# Side-chain edits in a minibinder against a Pseudomonas DUF4145 protein

The target was a DUF4145 domain-containing protein from Pseudomonas: MDNELDIAKRYGLFWALSLVTEDDGTPIADGTYIYQPERFSETFWVLFEKLQQLNDYCFLQLVTVDQHHSTLVDQRESYMAGSGPGAEALDWLDDQIPRWEDNLTVVTQATSIVLLCSFVEWGLKRVVKDLYGAIARKPSGSRLSDIQFLLEHLESSGLSYVVDAQVLHTVHSFRGIRNDFAHGEWAAIEEQLANVSLRDCFENVSQLFACLEAASWEGPWRSDVLSSSKPPAP

The starting design was an 81-residue minibinder: GLHAFDIDGNKKLNRILFILLYLALKSPLEEIDEKVRKAIKYYGVSKEEIEKIIDVVKENRDFFKSEGIDILIEILEEIRS

Modelled complex:
Amino acid sequence: MDNELDIAKRYGLFWALSLVTEDDGTPIADGTYIYQPERFSETFWVLFEKLQQLNDYCFLQLVTVDQHHSTLVDQRESYMAGSGPGAEALDWLDDQIPRWEDNLTVVTQATSIVLLCSFVEWGLKRVVKDLYGAIARKPSGSRLSDIQFLLEHLESSGLSYVVDAQVLHTVHSFRGIRNDFAHGEWAAIEEQLANVSLRDCFENVSQLFACLEAASWEGPWRSDVLSSSKPPAP
Amino acid sequence: GLHAFDIDGNKKLNRILFILLYLALKSPLEEIDEKVRKAIKYYGVSKEEIEKIIDVVKENRDFFKSEGIDILIEILEEIRS
């Protein structure tokens, strides 16, 4: 679809694990940034499935909002060519078209990051629960975000993961956008989005969970893993 | 609980197993055969390696409860023979 490819070019998202190329192999639309586990495990399979679902939902929302905006633009062009209703309809369209451009560029991107923030919180809770059991609640006076608390809990539990500092920086920034969204701070959201790529957001979340998976195979799962083949000695 | 698979600590086979499981569980049923055969050819999977993969998939078939896994097993058995 031309609209899907245009959105993929503009925002960097595409259907999870899908790739569209030109004849010479140059990517047109690339969903291969989405985390794919190196080995099967129930924990990381569930995370992988839910991240794909979230990615595809967010991509479809961008496509759908863009389609609605395009419909309004096409309708306005038709009215200017002498088809359809008079001046009041044009005034209404002139009001709606910039509103739906803002829905695409600001609202849909912000809501995607809000959903991604919630996914990271849920996903980290799932990793903690599956690897180390139930977690204590964050102390009520703690300055830590839920994401910070969960990552520190994994570290103190013995998970020795290695992740790029930029990945963590990006992931920790999601809370600011979610808080501003919750309080209707639209100007602050627009400023933050100017320095944000949805592609980078999903890719950095993917890298975070890939790093957690890699670390989980070196420690916590050696003694608890059931295998249908001969396991190596610990 | 955690359910996970490991084929002799073999990174290549574990990755191939994941890819084949993904194709079987996520692809439209009519597309599984073509996609699985392409993946096996691309990774250069030997008959001995296929045998190890079949063993793991069959042993864990009930965990997935998927018609796609049954199709995967049929494909792997055909290529093995």
């Amino acid at each position: 679809m031309d609209n899907e490819l245009d959105i993929a070019k503009r925002y960097g998202l595409f259907w999870a694990l899908s790739l569209v190329t030109e004849d010479d192999g140059t990517p047109i639309a690339d969903g291969t940034y989405i985390y794919q586990p190196e080995r099967f495990s129930e924990t990381f399979w569930v995370l992988f499935e839910k991240l794909q679902q979230l990615n595809d939902y967010c991509f479809l929302q961008l496509v759908t909002v863009d389609q609605h905006h395009s419909t309004l633009v096409d309708q306005r062009e038709s009215y200017m060519a002498g088809s359809g209703p008079g001046a009041e309809a044009l005034d209404w369209l002139d009001d709606q078209i910039p509103r739906w451009e803002d829905n695409l560029t600001v609202v849909t991107q912000a809501t995607s990051i809000v959903l991604l923030c919630s996914f990271v919180e849920w996903g980290l809770k799932r990793v903690v629960k599956d690897l180390y059991g139930a977690i204590a609640r964050k102390p009520s006076g703690s300055r830590l975000s839920d994401i910070q608390f969960l990552l520190e809990h994994l570290e103190s539990s013995g998970l020795s993961y290695v992740v790029d500092a930029q990945v963590l920086h990006t992931v920790h920034s999601f809370r600011g956008i979610r808080n501003d969204f919750a309080h209707g701070e639209w100007a602050a959201i627009e400023e933050q989005l100017a320095n944000v790529s949805l592609r980078d957001c999903f890719e950095n979340v993917s890298q975070l969970f890939a790093c957690l998976e890699a670390a989980s195979w070196e420690g916590p799962w050696r003694s608890d893993v059931l295998s249908s083949s001969k396991p190596p000695a610990p | 609980g955690l359910h996970a698979f490991d084929i002799d600590g073999n990174k290549k086979l574990n990755r191939i197993l994941f890819i084949l499981l993904y194709l079987a569980l996520k692809s439209p049923l009519e597309e599984i055969d073509e996609k699985v055969r392409k993946a096996i050819k691309y990774y250069g999977v030997s008959k001995e390696e296929i045998e190890k993969i079949i063993d793991v998939v069959k042993e864990n078939r009930d965990f997935f409860k998927s018609e796609g896994i049954d199709i995967l097993i049929e494909i792997l058995e055909e290529i093995r023979s």

The site centred on a target loop, Q36 to S41, and the following helix, which carries E42, W45, F48 and E49. The binder's N-terminal loop paired with this stretch through backbone hydrogen bonds, while its first and third helices covered the aromatic side chains. All structures and outcomes here were computed, and none was checked by experiment. Each variant was made from the current lead, the best design up to that point, and compared with it.

## F18A

F18A, in helix 1, was predicted to be harmful. Binder F18 had nestled among target P37, F40, W45 and F48, and the alanine variant could not be placed with confidence. A methyl group probably left too much of this hydrophobic patch uncovered.

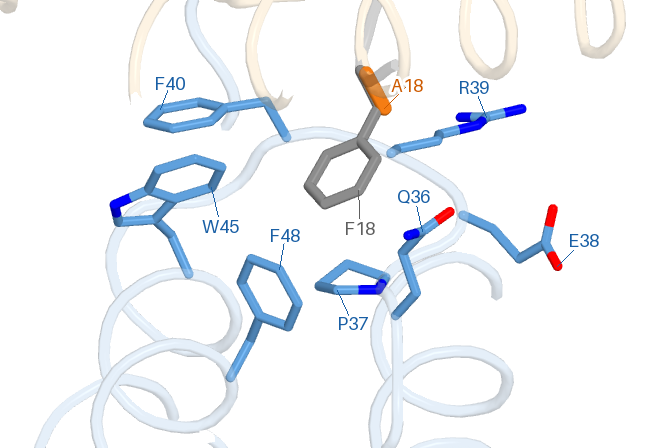
F18A overlaid on the earlier pose, with the old side chain gray, the new one orange and target residues, including F40, W45 and F48, blue. These views use one predicted model apiece and draw its polar contacts as dashes; the description keeps to bonds found in a majority of the models.

## F5S/N14E

The pair F5S/N14E was also predicted to be harmful. Binder loop residue F5 had rested against target F40 and paired with its backbone, while N14 in helix 1 touched target R39. No reliable pose remained. Serine can keep a backbone hydrogen bond, so the missing ring is a plausible cause, although N14E may have contributed.

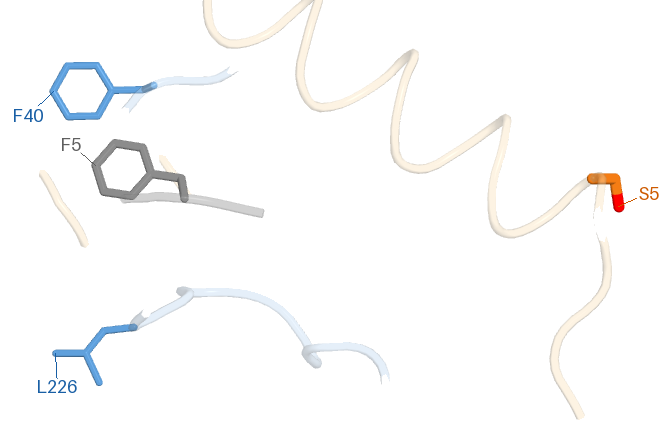
F5S overlaid on the earlier pose beside target F40 and L226.

## L2T/Y42K

L2T/Y42K was predicted to be helpful and became the current lead. Binder L2 had leaned on target W221, whereas T2 only grazed target E42, T43, D130 and W221. In helix 2, Y42 had lacked a steady partner, and K42 just reached target E22. Binder R15 also stopped packing against target Q36. Lysine may suit the acidic surface nearby, but such faint contacts did not clearly explain the gain.

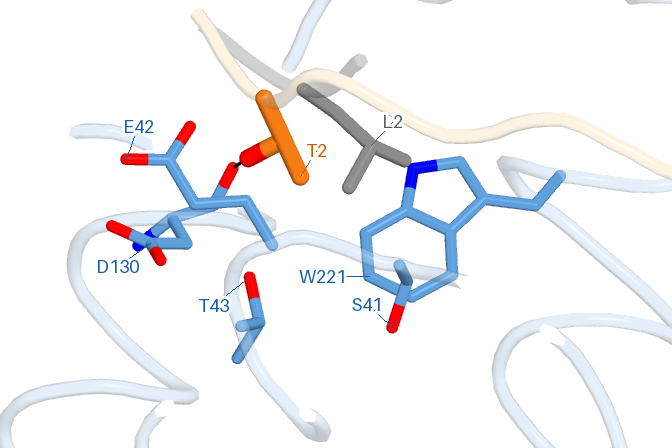
L2T near target E42, T43, D130 and W221.

## V56I

The single edit V56I, in helix 3, was predicted to be helpful and was carried forward. Neither side chain made lasting contact with the target, so the interface offered no explanation. The extra carbon may have improved packing within the binder.

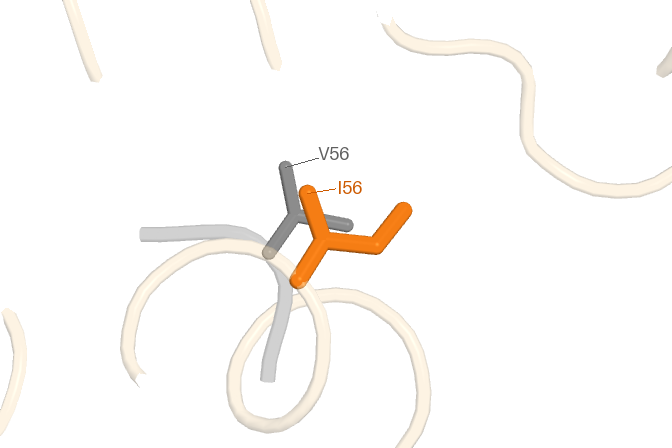
V56I, with no target residue near enough to be drawn.

## N14L/L23P

N14L/L23P, both in helix 1, was predicted to be very harmful. Binder N14 had lain against target R39, L23 had no regular target partner, and the variant gave no dependable complex. Proline lacks the amide hydrogen that a helix needs and may have distorted this one, though its effect was not separated from that of N14L.

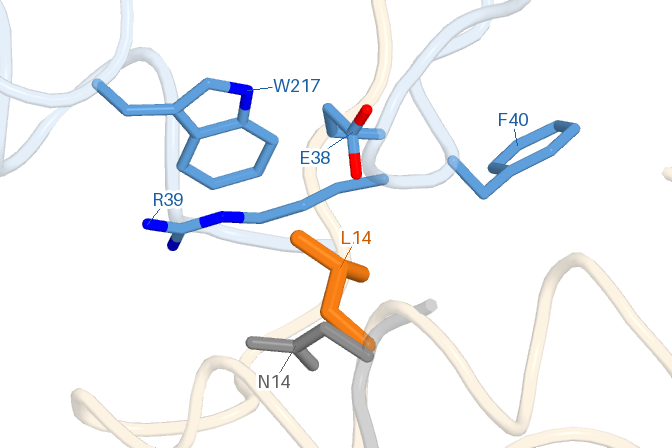
N14L overlaid on the earlier pose near target E38, R39 and F40.

## T2F/D6R

Two loop edits, T2F/D6R, were predicted to be strongly harmful together. In the current lead, T2 touched target D130, and D6 formed a salt bridge with target R39 while resting on W217. The variant's placement was uncertain. D6R would replace that attraction with repulsion between two arginines, making it the likelier cause.

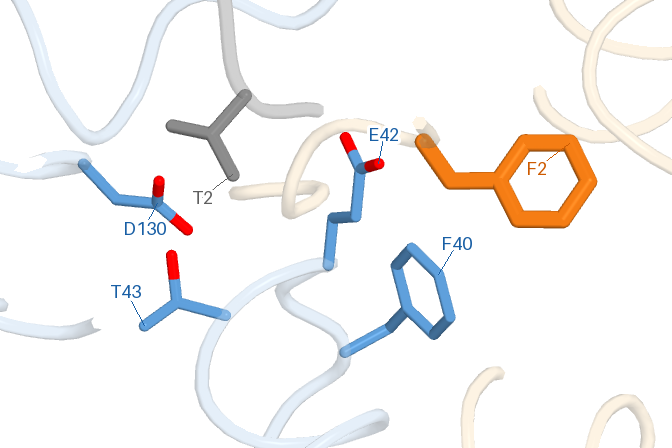
T2F overlaid on the earlier pose near target E42, T43 and D130.

## A4T/K26I

A4T/K26I was likewise predicted to be very harmful. Binder A4 had fitted against target S41 and W217, while K26 in helix 1 lay along target W45 and paired with the charge of E49. No convincing pose was obtained. A branched threonine may have crowded the loop, and isoleucine cannot form the salt bridge; either could have mattered.

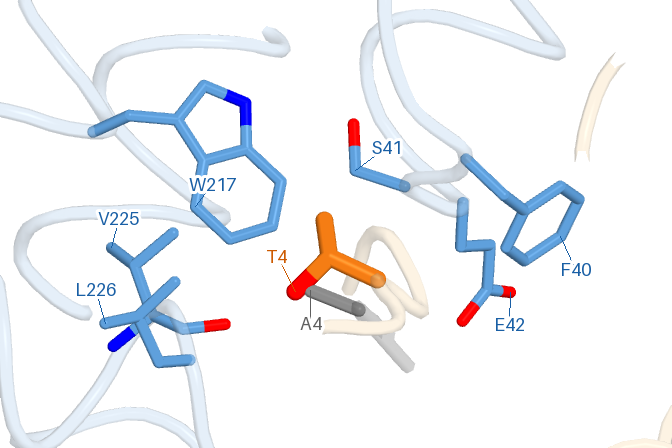
A4T overlaid on the earlier pose beside target S41 and W217.

## L21V/L25K

In helix 1, L21V/L25K was predicted to be severely harmful. The binder's two leucines had covered target F40 and W45, respectively, and without them its position was poorly defined. Valine has less reach and lysine brings a charge, so the pair probably weakened the hydrophobic face of the helix.

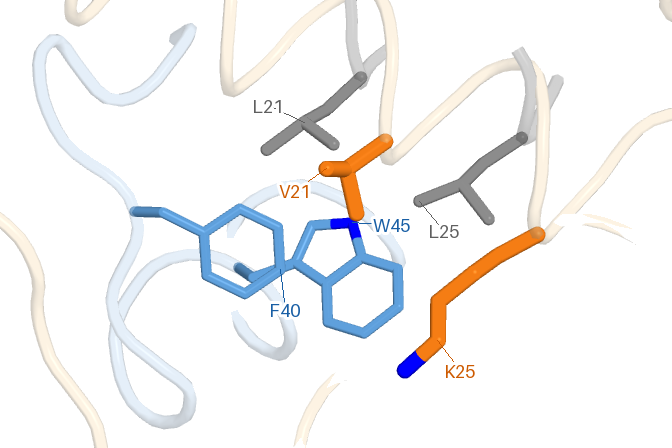
L21V and L25K with target F40 and W45.

## H3D/A4P

The adjacent loop edits H3D/A4P were predicted to be highly harmful. Binder H3 had paired with the backbone of target E42, and A4 had sat against target S41 and W217. The variant could not be reliably positioned. Proline may have bent the paired segment, while aspartate would have put a negative charge near E42.

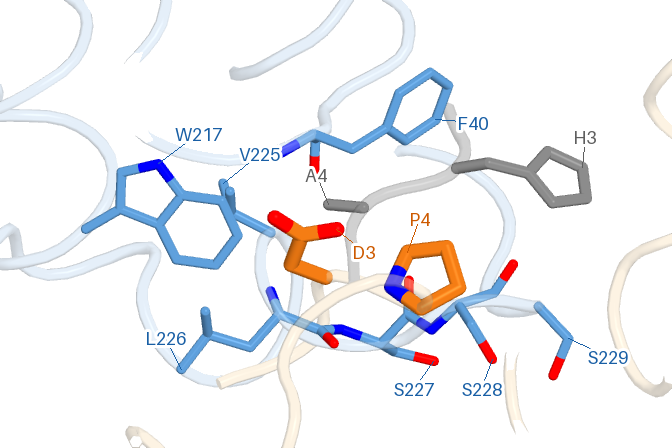
H3D and A4P overlaid on the earlier pose near target F40, W217 and L226.

## K35R/A39V

K35R/A39V, in helix 2, was predicted to be very helpful and became the current lead. Neither original residue had engaged the target steadily. Binder R35 now lay against target I28 and A29 and hydrogen-bonded to the I28 backbone, while V39 met target V20. Elsewhere, binder Y22 gained packing and a hydrogen bond with target Y33, and binder H3 gained a hydrogen bond to target E42. The larger side chains apparently extended the interface over another stretch of target loop, although neither edit could be credited alone.

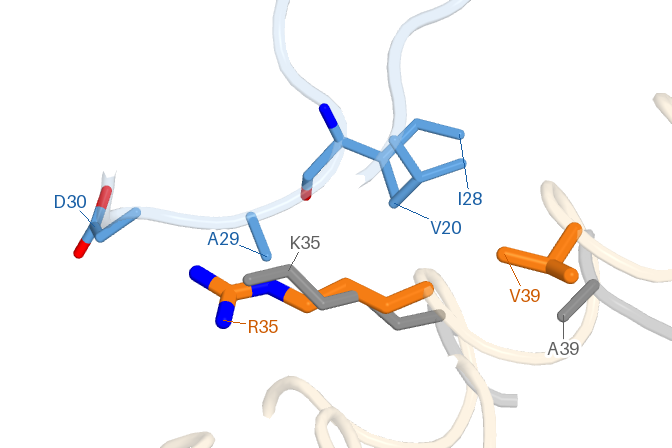
K35R and A39V with target V20, I28, A29 and D30.

## A4Y/F5W

Enlarging two loop residues with A4Y/F5W was predicted to be very harmful. Binder Y4 kept the alanine's partners and added target L131 and S216, and W5 retained the contacts with target F40. However, the salt bridge from binder D6 to target R39 disappeared, as did hydrogen bonds to target E42 and Q36, and binder K11 approached the like-charged R39. The added bulk seemingly disturbed neighbouring interactions worth more than those it made.

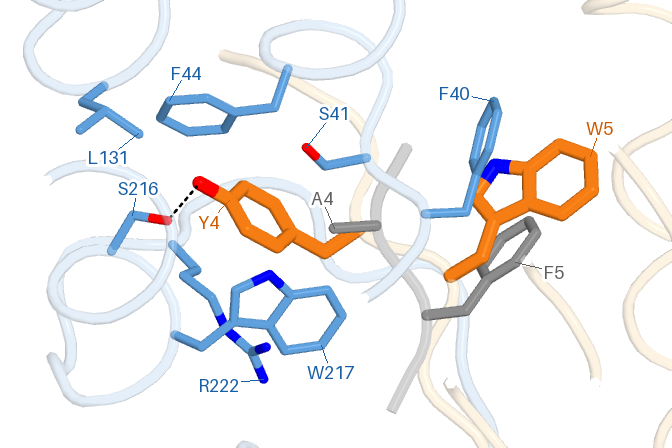
A4Y and F5W among target F40, S41, L131, S216 and W217.

## Y22A/F63Y

Y22A/F63Y was predicted to be strongly harmful. Binder Y22, in helix 1, had contacted target L19, Y33, W45 and F48, with hydrogen bonds to Y33 and the D30 backbone; alanine reached only W45. In helix 3, Y63 kept target F40 but lost E42, and the binder shifted on the site. Removing the well-connected Y22 was the more probable cause, though F63Y could have added to it.

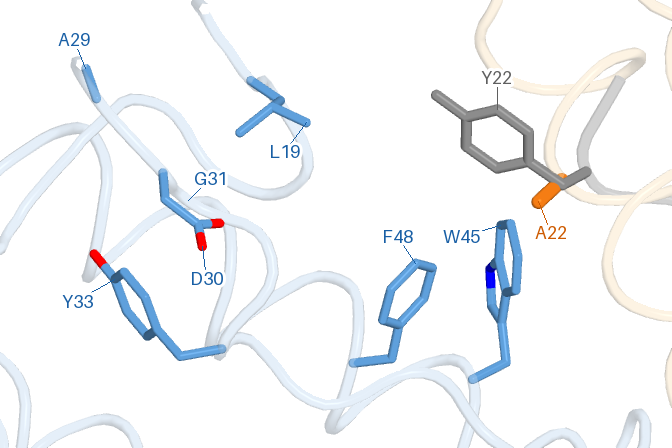
Y22A with target L19, D30, Y33, W45 and F48.

## F5D/K38R

The combination F5D/K38R was predicted to be severely harmful. Binder F5 had covered target F40, and K38 in helix 2 had touched target I28 and formed a salt bridge with E22. No trustworthy pose emerged. Since arginine preserves the positive charge, the likelier problem was a carboxylate replacing a ring beside F40.

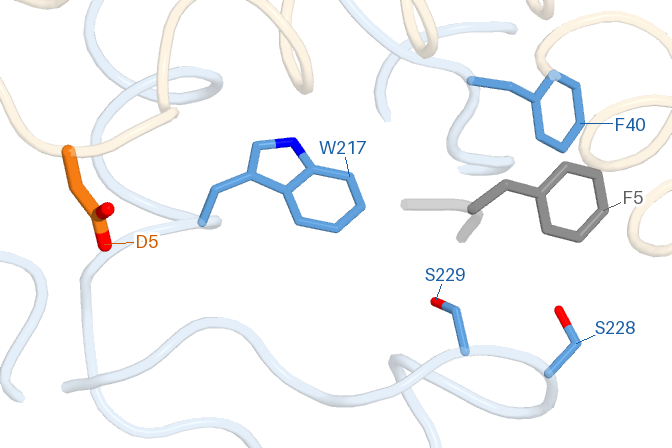
F5D overlaid on the earlier pose near target F40 and W217.

## Y22R/Y43F

Y22R/Y43F was predicted to be highly harmful. Binder R22 stayed on target W45 and formed a salt bridge with E49 and a hydrogen bond with Q52, but gave up L19, D30, Y33 and F48. In helix 2, F43 lost only a marginal contact with target V20. Hydrogen bonds from binder H3 and R15 were also lost. The new polar contacts apparently could not replace the tyrosine's network.

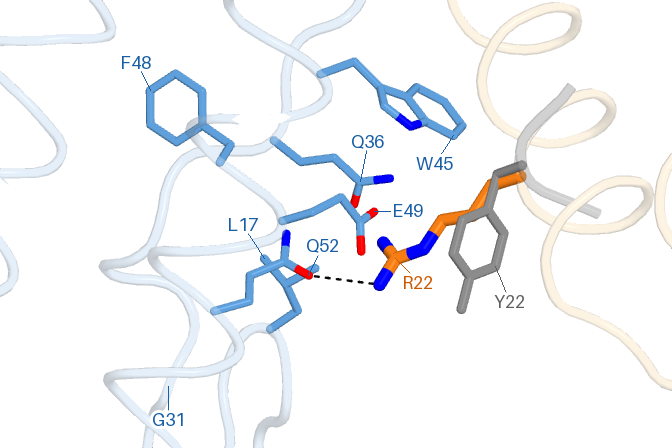
Y22R with target W45, F48, E49 and Q52.

## D6E/Y22N

The variant D6E/Y22N was predicted to be harmful. Binder E6 preserved the salt bridge with target R39, and N22 still touched target L19, W45 and F48 but no longer reached Y33 or D30. The binder's first two residues gained hydrogen bonds, while H3 and R15 lost some. The result again suggested that position 22 needed tyrosine's ring and hydroxyl, although each replacement had come with a second edit.

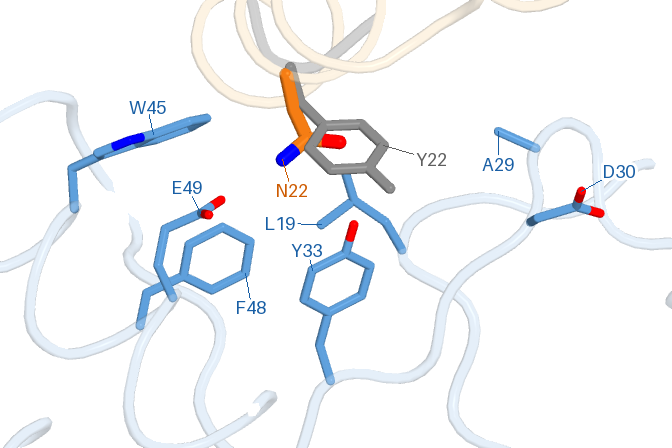
Y22N with target L19, D30, Y33, W45 and F48.

## T2F/R35K

T2F/R35K was predicted to be harmless, ranking about level with the current lead, which was retained. Binder F2 spread over a patch including target F44, L131 and W221 and paired with the D130 backbone, while binder H3 lost hydrogen bonds to target E42. Binder K35 still touched target I28 but traded its hydrogen bond there for a salt bridge with D30. Gains and losses may have cancelled. Tolerance of F2 here also pointed to D6R as the main problem in T2F/D6R.

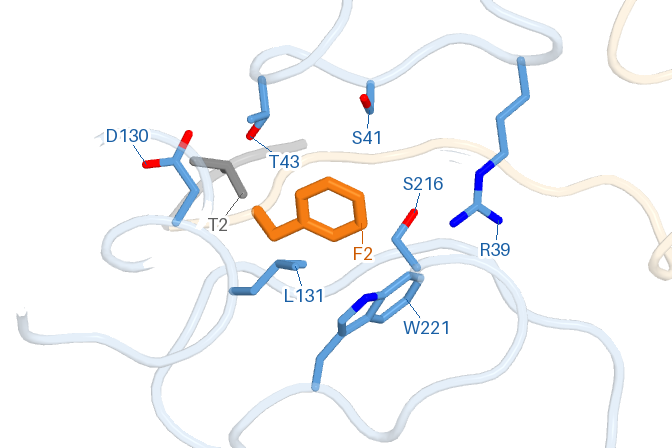
T2F among target S41, T43, D130, L131 and W221.

## R15F/L21F

R15F/L21F, in helix 1, was predicted to be very harmful. Binder R15 had hydrogen-bonded to target Q36 and the backbones of L19, P37 and E38, while L21 rested on target F40. The variant had no well-defined placement. A phenyl ring cannot supply arginine's side-chain hydrogen bonds, and it may also have been too bulky at position 21.

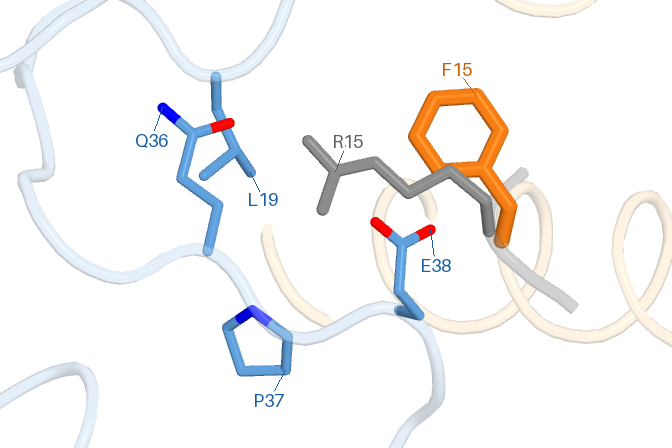
R15F overlaid on the earlier pose near target L19, Q36, P37 and E38.

## L2T/K35R/A39V/Y42K/V56I

The best design overall combined L2T/Y42K, V56I and K35R/A39V. It ranked far above the start, with a confidently predicted interface.

Its sequence was: GTHAFDIDGNKKLNRILFILLYLALKSPLEEIDERVRKVIKKYGVSKEEIEKIIDIVKENRDFFKSEGIDILIEILEEIRS

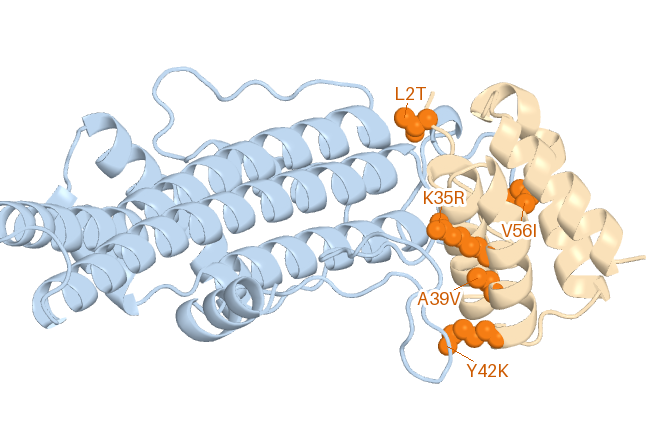
The whole complex, with the target pale blue, the binder pale orange and the side chains from L2T/K35R/A39V/Y42K/V56I as orange spheres.

## What the target wants from a binder

The predictions favored a hydrophobic face over target F40, W45 and F48, built from aromatic F18, leucines at 21 and 25, and F63 and F64. At its rim they favored a tyrosine at 22 reaching target Y33 and D30, a hydrogen-bonding arginine at 15, and a lysine at 26 opposite target E49.

In the binder's N-terminal loop, they favored backbone pairing through H3 and F5, a small residue at 4, phenylalanine at 5 and an acid at 6 facing target R39; position 2 was more permissive. Helix 2 did best with V39 against target V20 and basic residues at 35, 38 and 42 along the acidic target loop bearing E22, D23 and D30.

Most of these preferences were inferred from paired edits. With that caution, the predictions argued against stripping the central aromatic rings, putting charges on the hydrophobic face, reversing the charge at 6, crowding positions 4 and 5, or placing proline in the paired loop or helix 1.